Designing a minibinder against RraB

How does a small protein grip a surface where aromatic rings lie among acidic side chains? The rings offer nonpolar area to cover, but burying a nearby charge costs energy unless something replaces the water around it. That is the problem posed by this site, made mostly of beta strands, on the ribonuclease E inhibitor RraB from Paenibacillus. All structures and binding effects described here are computed, not measured.

The target sequence: MRIGILIVLILLTGCSGNYNSMQKTSEDKVSLEQYFYSQSEEQLKKLHEKLATEGYQVSEQISYEHNGKTEWSFYSTKEVNRNEISQEDVKAENHAKQFEVNYDGHGFSLED

The starting minibinder, 91 residues long: QDTKNYKIKTTAQDGKSGSHRFRLTVKDKKTGEEKEVYAIAYKKEEEEDEDKKEYDLYIYIKEGNKLKLFKDDIKVKSKEEALAIVLKEIQ

A model of the two together, with the target as the first chain:
Amino acid sequence: MRIGILIVLILLTGCSGNYNSMQKTSEDKVSLEQYFYSQSEEQLKKLHEKLATEGYQVSEQISYEHNGKTEWSFYSTKEVNRNEISQEDVKAENHAKQFEVNYDGHGFSLED
Amino acid sequence: QDTKNYKIKTTAQDGKSGSHRFRLTVKDKKTGEEKEVYAIAYKKEEEEDEDKKEYDLYIYIKEGNKLKLFKDDIKVKSKEEALAIVLKEIQ
């Protein structure tokens, strides 16, 4: 019952809409988390190492059991502008494909 | 987030598979002890009803580099319900 102030107005027009999508690059940064998992510990470890060398912050790789299967996962963190999120999703999909692991999308900290 | 006894920081992630993941750091305000809680609401890939989104929620507590199952098979209908239940169960 709070006042959720969501001021995201995205107007894509053929005329001046481009200026609205031109970003406040320095003020629109977010801490983007991207989640990877696999039933192959070895393949996930290879991706983990690669992302760490490419300047991503990477979490500790963890394991868990679900339905009798062991999965491993980690997340990466990178500060990005909001308009770069789609590009980062594509990069993560390509990384996951290269190492035959799963990319499960991105997330953000729920600031309180 | 602050509750009566805990300070909680939450990261939420909407999975491309339709699952929802939460990572919570839970700090006991009195003792200062921290624990990490992972929750995964697995989307039921059902051909059932298009309108009846259902998830199976699993809650884990991190011990070292492994997640130890705390609660399982909790039926929820949304990520908001899942998070509310996680917050209730870890207190």

Each design makes one or more substitutions in the baseline, the best binder so far.

What does Y38W do in the binder's third strand?

Prediction: Computed binding goes up. The original tyrosine rests against target Ile62, while tryptophan also reaches target Tyr35 and Tyr75. Binder Asn65 loses its contact with target Glu60, but covering more nonpolar surface with the larger ring probably outweighs that. Y38W enters the baseline.

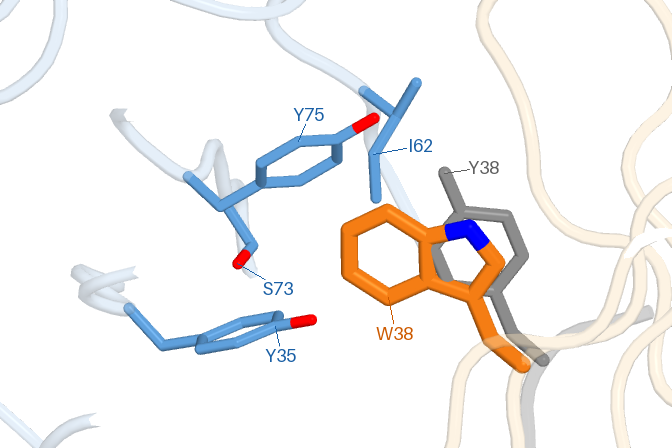
Y38W, with the old side chain in gray, the new one in orange, and target Tyr35, Ile62, Ser73 and Tyr75 in blue. Throughout, dashed lines are the polar contacts of just the one model drawn; the description keeps to bonds found in a majority of the models.

What happens with Q13I in the first strand and N65L in a loop?

Prediction: The design ranks better. Binder Ile13 stays against target Tyr35, Gly105 and His106, giving up glutamine's contact with Gly107 and its hydrogen bond to the Asp104 backbone. Binder Leu65 gains contact with target Glu60. Elsewhere, a backbone hydrogen bond forms between binder Lys16 and target Asp104, while one between binder Ala12 and target Phe108 disappears. Both substitutions carry forward, their individual contributions unknown.

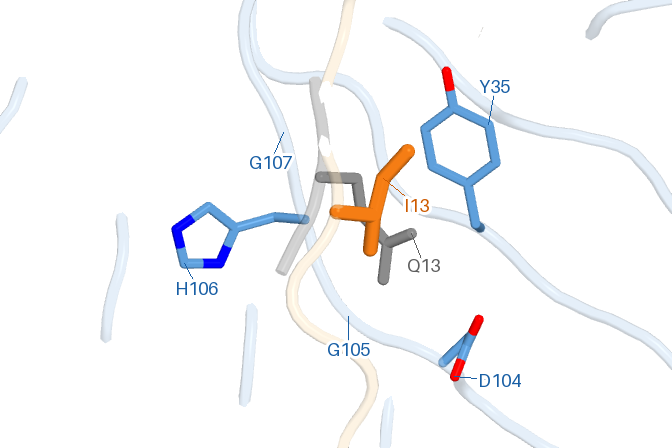
Q13I beside target Tyr35 and Asp104 through Gly107.

How does the binder respond to T11L, K16E and L67I?

Prediction: Predicted affinity falls sharply. The binder's loop residue Lys16 pairs with target Glu93 and bonds to the Asp104 backbone; glutamate finds no lasting partner, plausibly repelled by those acids. Binder Leu11 meets target Leu110 but cannot make threonine's hydrogen bond to Glu33, and binder Ile67 loses the backbone bond to target Ser63. Any of these losses could contribute.

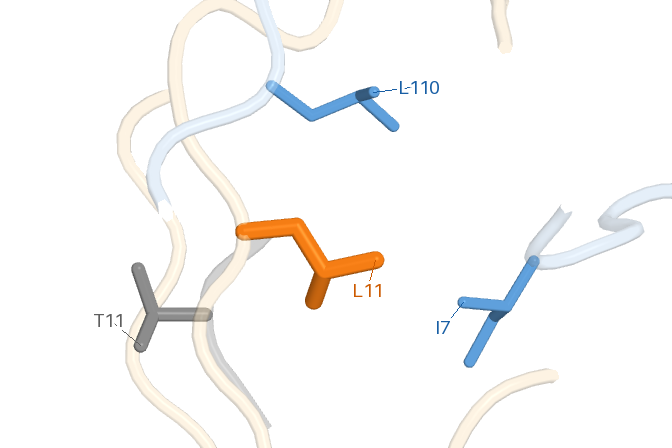
T11L near target Ile7 and Leu110, with the old binder overlaid on the new pose.

What about arginines, through Y42R, L65R and L67R?

Prediction: This combination ranks far worse. The arginines keep the contacts of the residues they replace and add, respectively, a salt bridge to target Glu71, a salt bridge to Glu60 and a hydrogen bond to Ser73. However, binder Trp38 separates from target Ile62. That loss, or the cost of partly burying charges, may outweigh the new polar interactions.

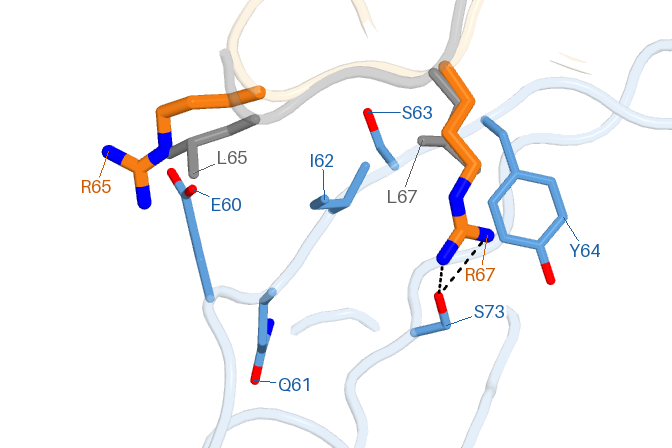
L67R and L65R with target Glu60 through Tyr64 and Ser73.

How does I13F fare in the first strand?

Prediction: It is predicted to impair binding. Like isoleucine, phenylalanine contacts target Tyr35 and His106, but it trades Gly105 for Gly107. Glycines leave the target's backbone exposed, and a compact side chain may fit against this stretch more closely than a broad ring.

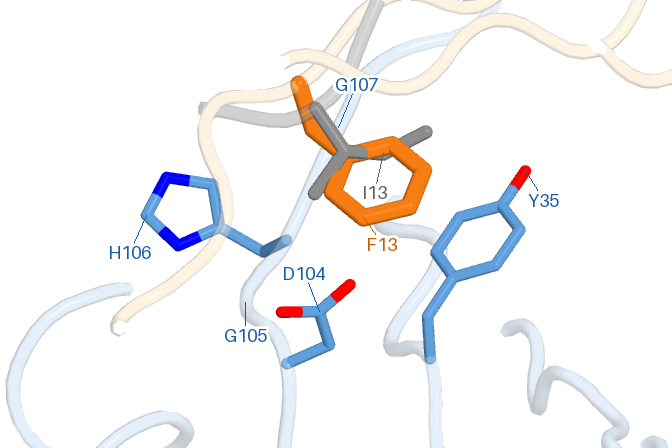
I13F among target Tyr35, Gly105, His106 and Gly107.

What is the effect of K9I, earlier in that strand?

Prediction: Computed binding goes down. Lysine only grazes target Glu111, whereas isoleucine makes a backbone hydrogen bond to Leu110. Binder Thr10 also gains contacts, but binder Thr11 leaves target Gly107, and binder Ile13 leaves target Tyr35 and Gly105. The strand appears to gain a hold at one end at the expense of the other.

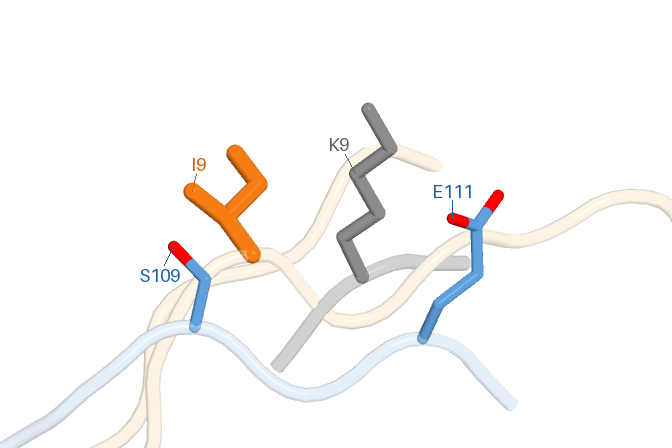
K9I alongside target Ser109 and Glu111.

What comes of combining K9E, I40R and K62F?

Prediction: Predicted affinity drops steeply. Binder Glu9 has no stable partner. Binder Arg40 exchanges isoleucine's packing against target Tyr64 for salt bridges to Glu71 and Asp104, while binder Phe62 exchanges lysine's salt bridge to target Glu60 for contact with Ile62. Backbone bonds to target Asp104 and Ser63 also vanish, so the new charge pairs seem to be poor compensation.

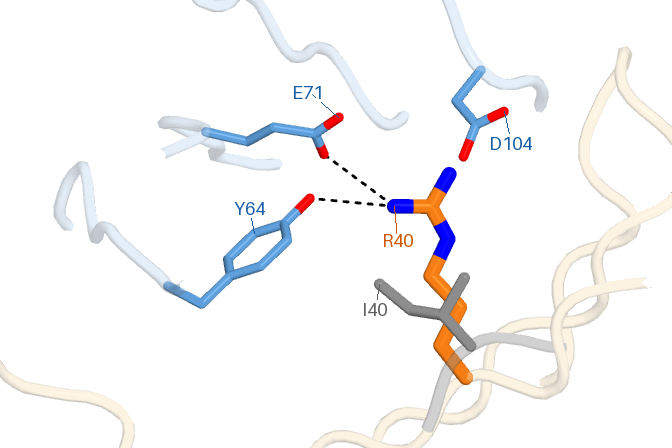
I40R with target Tyr64, Glu71 and Asp104.

Where do K16A, R21T and K66P leave the design?

Prediction: It ranks about the same, and the baseline stays. Binder Ala16 loses the salt bridge to target Glu93. Binder Thr21 offers target Asp104 a hydrogen bond in place of arginine's salt bridge and no longer reaches Tyr37 or Tyr64. Binder Pro66 settles against target Ser63. Either the lost interactions contribute little, or new packing offsets them.

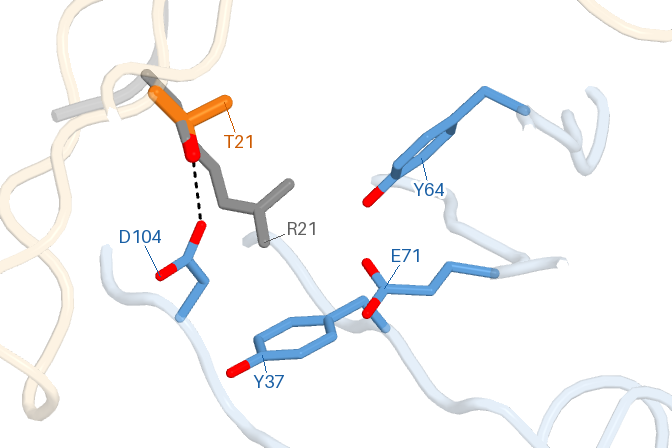
R21T near target Tyr37, Tyr64, Glu71 and Asp104.

What do Y58H, K66Q and L67F do in the fourth and fifth strands?

Prediction: Together they are predicted to be harmful. Binder His58 only brushes target His66, where tyrosine sits snugly, and binder Phe67 keeps target Ile62 but loses Tyr64. Binder Trp38 also loses target Tyr75. Binder position 66 stays peripheral, so reduced contact with the target's rings is a plausible cause.

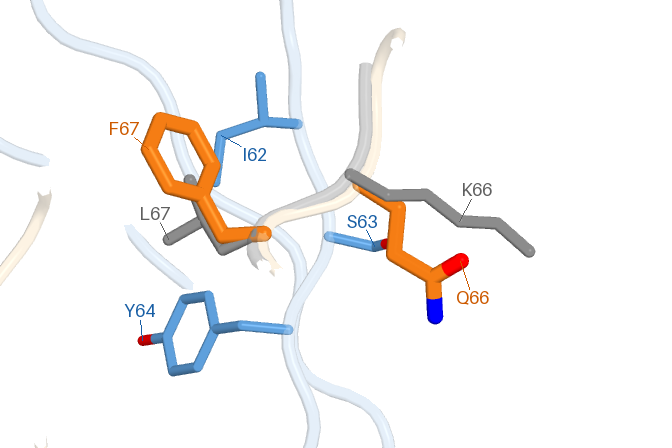
L67F and K66Q beside target Ile62, Ser63 and Tyr64.

How does a design with R23M, Y42K and Y60F compare?

Prediction: Computed binding goes down a long way. Binder Arg23, in the second strand, forms a salt bridge with target Glu33 and hydrogen bonds with Tyr35 and Tyr75; methionine supplies none of these. Binder Lys42 hardly reaches target His66, which tyrosine lies against. Binder Phe60 still meets target Tyr64 but lacks the hydroxyl that bonds to the Glu65 backbone. Each substitution removes something, so none can be singled out.

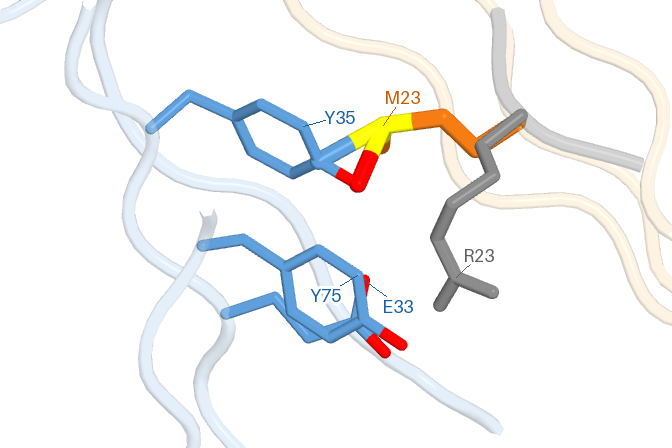
R23M facing target Glu33, Tyr35 and Tyr75.

What does I40E change in the third strand?

Prediction: The design ranks worse. Isoleucine lies against target Tyr64, while glutamate only skims Tyr64 and His66. Binder Tyr60 also loses its packing on that tyrosine, and binder Lys16 its backbone bond to target Asp104. A carboxylate is probably a poor cover for a ring on an already acidic surface.

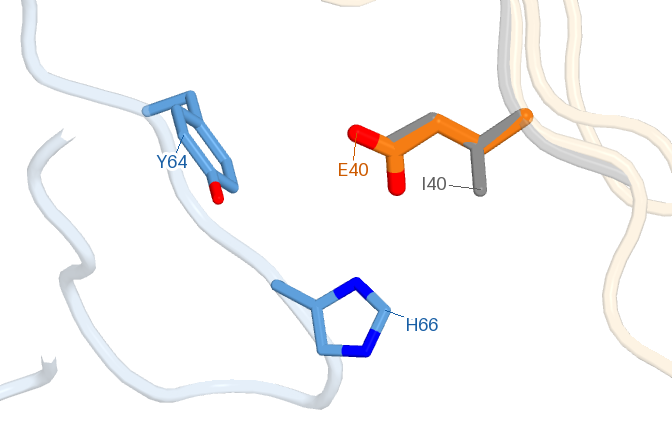
I40E near target Tyr64 and His66, with the old binder overlaid on the new pose.

What follows from T11I together with L65N?

Prediction: Predicted affinity falls. Without threonine's hydroxyl, binder Ile11 loses the hydrogen bond to target Glu33, and nearby binder Ile13 comes away from target Tyr35, Gly105 and His106. Restoring binder Asn65 keeps the backbone bond to target Ser63 but gives up packing against Glu60. Both nonpolar replacements of Thr11 coincide with Ile13 losing contacts, hinting that threonine helps position the strand.

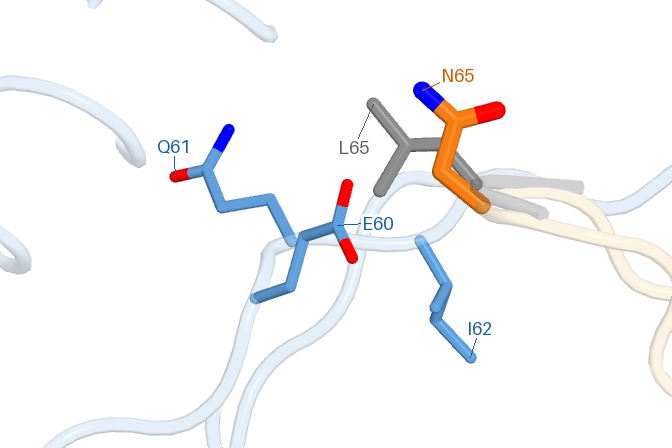
L65N beside target Glu60, Gln61 and Ile62.

How do K9L and L67V perform together?

Prediction: They are predicted to impair binding severely. Binder Leu9 gains a backbone bond to target Leu110, and binder Val67 retains leucine's contacts with target Ile62, Ser63 and Tyr64. Binder Lys16 loses its backbone bond to target Asp104, but the contacts do not explain so large a decline.

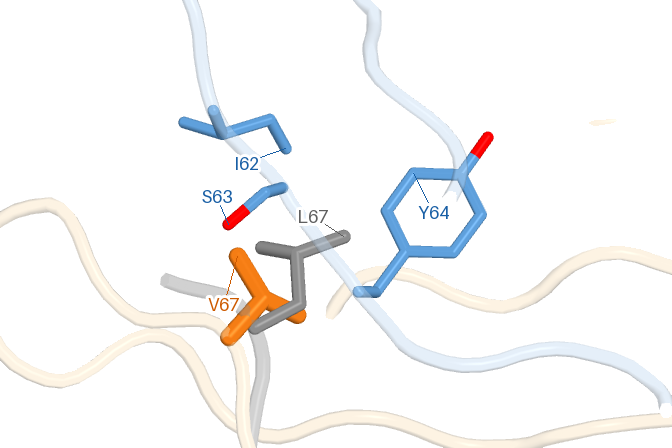
L67V with target Ile62, Ser63 and Tyr64.

What happens with Y58W, K66R and L67A?

Prediction: Computed binding is essentially unchanged, and the baseline is kept. Binder Trp58 contacts target His66 as tyrosine does, and binder Arg66 remains at the fringe. Binder Ala67 keeps the backbone bond to target Ser63 but no longer covers Ile62 or Tyr64. Leucine's packing may be dispensable, or offset by changes such as binder Lys62 now meeting target Ile62.

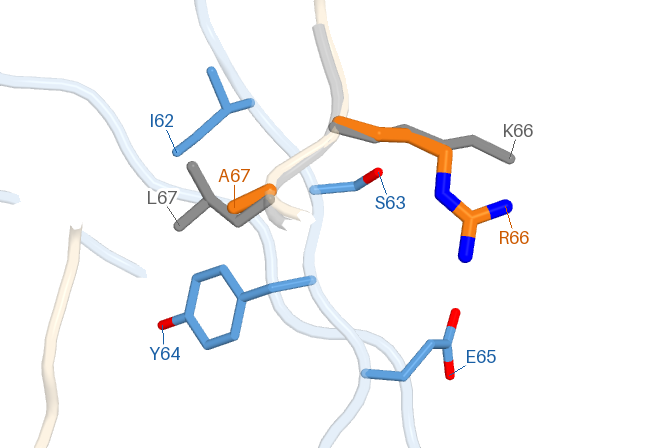
L67A and K66R along target Ile62 through Glu65.

What is the result of W38F, I40E and Y58E?

Prediction: The set ranks worse. Binder Phe38 retains only target Ile62 from tryptophan's broad footprint, and binder Glu40 has no consistent contact. Binder Glu58 leaves target His66 and pairs with target Arg2. The whole binder shifts, perhaps because it loses ring coverage while bringing extra negative charge to an acidic site.

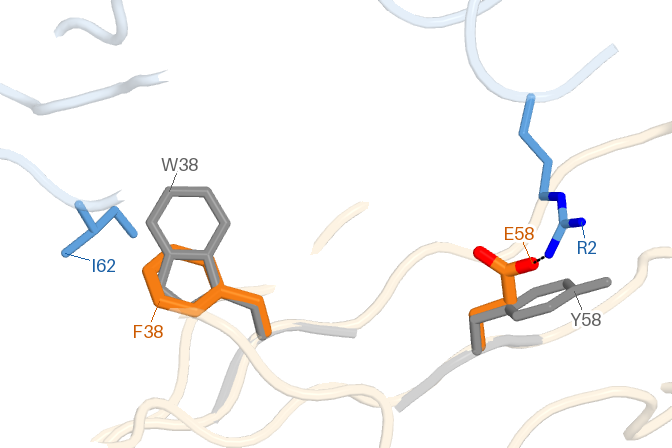
W38F and Y58E with target Arg2 and Ile62, the old binder overlaid on the new pose.

What does K66Q do on its own?

Prediction: It is predicted to be harmless, ranking about level with the baseline, and is not adopted. Lysine and glutamine alike make only glancing contact with target Ser63. This suggests that the decline with Y58H, K66Q and L67F comes from one or both of the other substitutions.

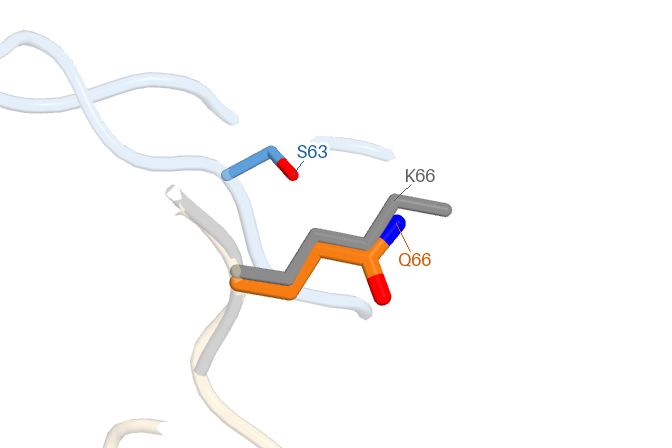
K66Q next to target Ser63.

How does R23V affect the interface?

Prediction: Computed binding goes down. Valine rests against target Tyr35 but cannot reproduce arginine's salt bridge to Glu33 or its hydrogen bonds to Tyr35 and Tyr75. As a lone substitution, it supports the idea that arginine's reach and charged tip suit this cluster.

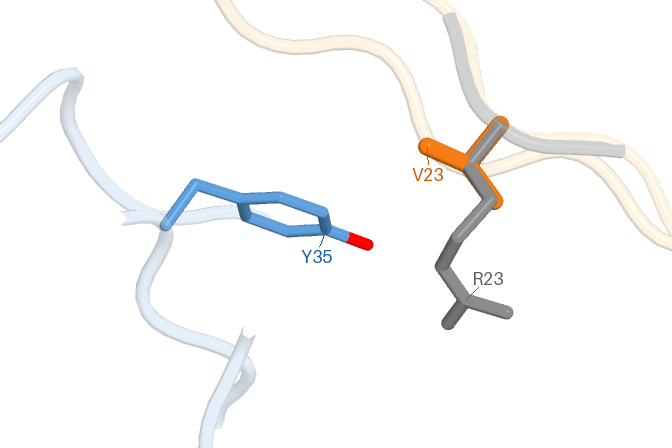
R23V beside target Tyr35, with the old binder overlaid on the new pose.

What do I13V, Y58R and G64F do in combination?

Prediction: Predicted affinity rises, and all three join the baseline. Binder Val13 keeps isoleucine's contacts with target Tyr35, Gly105 and His106. Binder Arg58 still lies against target His66 and adds a hydrogen bond to the Glu65 backbone, while binder Phe64, like the loop glycine it replaces, scarcely meets target Ile62. Binder Thr11 gains packing on target Glu33, and binder Ile40 loses target Tyr64. The new hydrogen bond may help, but no design isolates it.

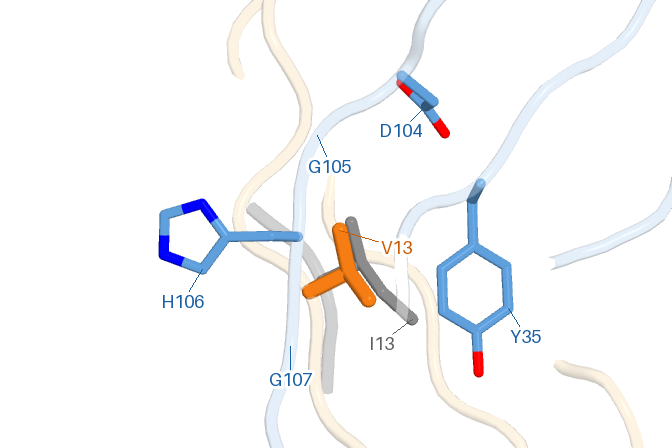
I13V with target Tyr35 and Asp104 through Gly107.

That design is the best overall. It carries Q13V, Y38W, Y58R, G64F and N65L relative to the start, ranks far better than the starting binder, and has a confidently predicted interface.

Its sequence: QDTKNYKIKTTAVDGKSGSHRFRLTVKDKKTGEEKEVWAIAYKKEEEEDEDKKEYDLRIYIKEFLKLKLFKDDIKVKSKEEALAIVLKEIQ

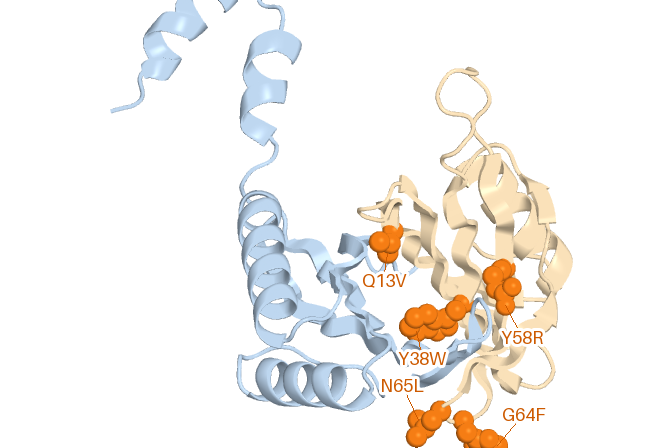
The final complex, with the target in pale blue, the binder in pale orange and side chains that differ from the start as orange spheres.

What does this target want from a binder? The predictions favor nonpolar coverage combined with well-placed polar groups. The clearest cases are tryptophan at binder position 38, spanning target Tyr35, Ile62, Ser73 and Tyr75, and arginine at binder position 23, engaging target Glu33 and the same tyrosines. In the binder's first strand they favor compact valine or isoleucine at 13, lysine at 9 and, less certainly, threonine at 11 to bond with target Glu33.

Along target Glu60 through His66, the favored binder uses Tyr42, Arg58 and Tyr60 to cover rings, the latter two also bonding to the target backbone. Binder Lys62 supplies a salt bridge, and binder Leu65 and Leu67 pair backbones with target Ser63. Evidence for these comes from combined substitutions, so it is less direct. Binder Lys16 and Arg21 meet target Glu93 and Asp104 but appear replaceable in at least one combination, and binder position 66 tolerates change.

The predictions argue against glutamate at binder position 40, phenylalanine at 13 and nonpolar residues at 9 or 23. Every design that adds an acid ranks lower, yet adding arginines is no guarantee either: designs that gain salt bridges while losing existing packing or backbone bonds also fall behind.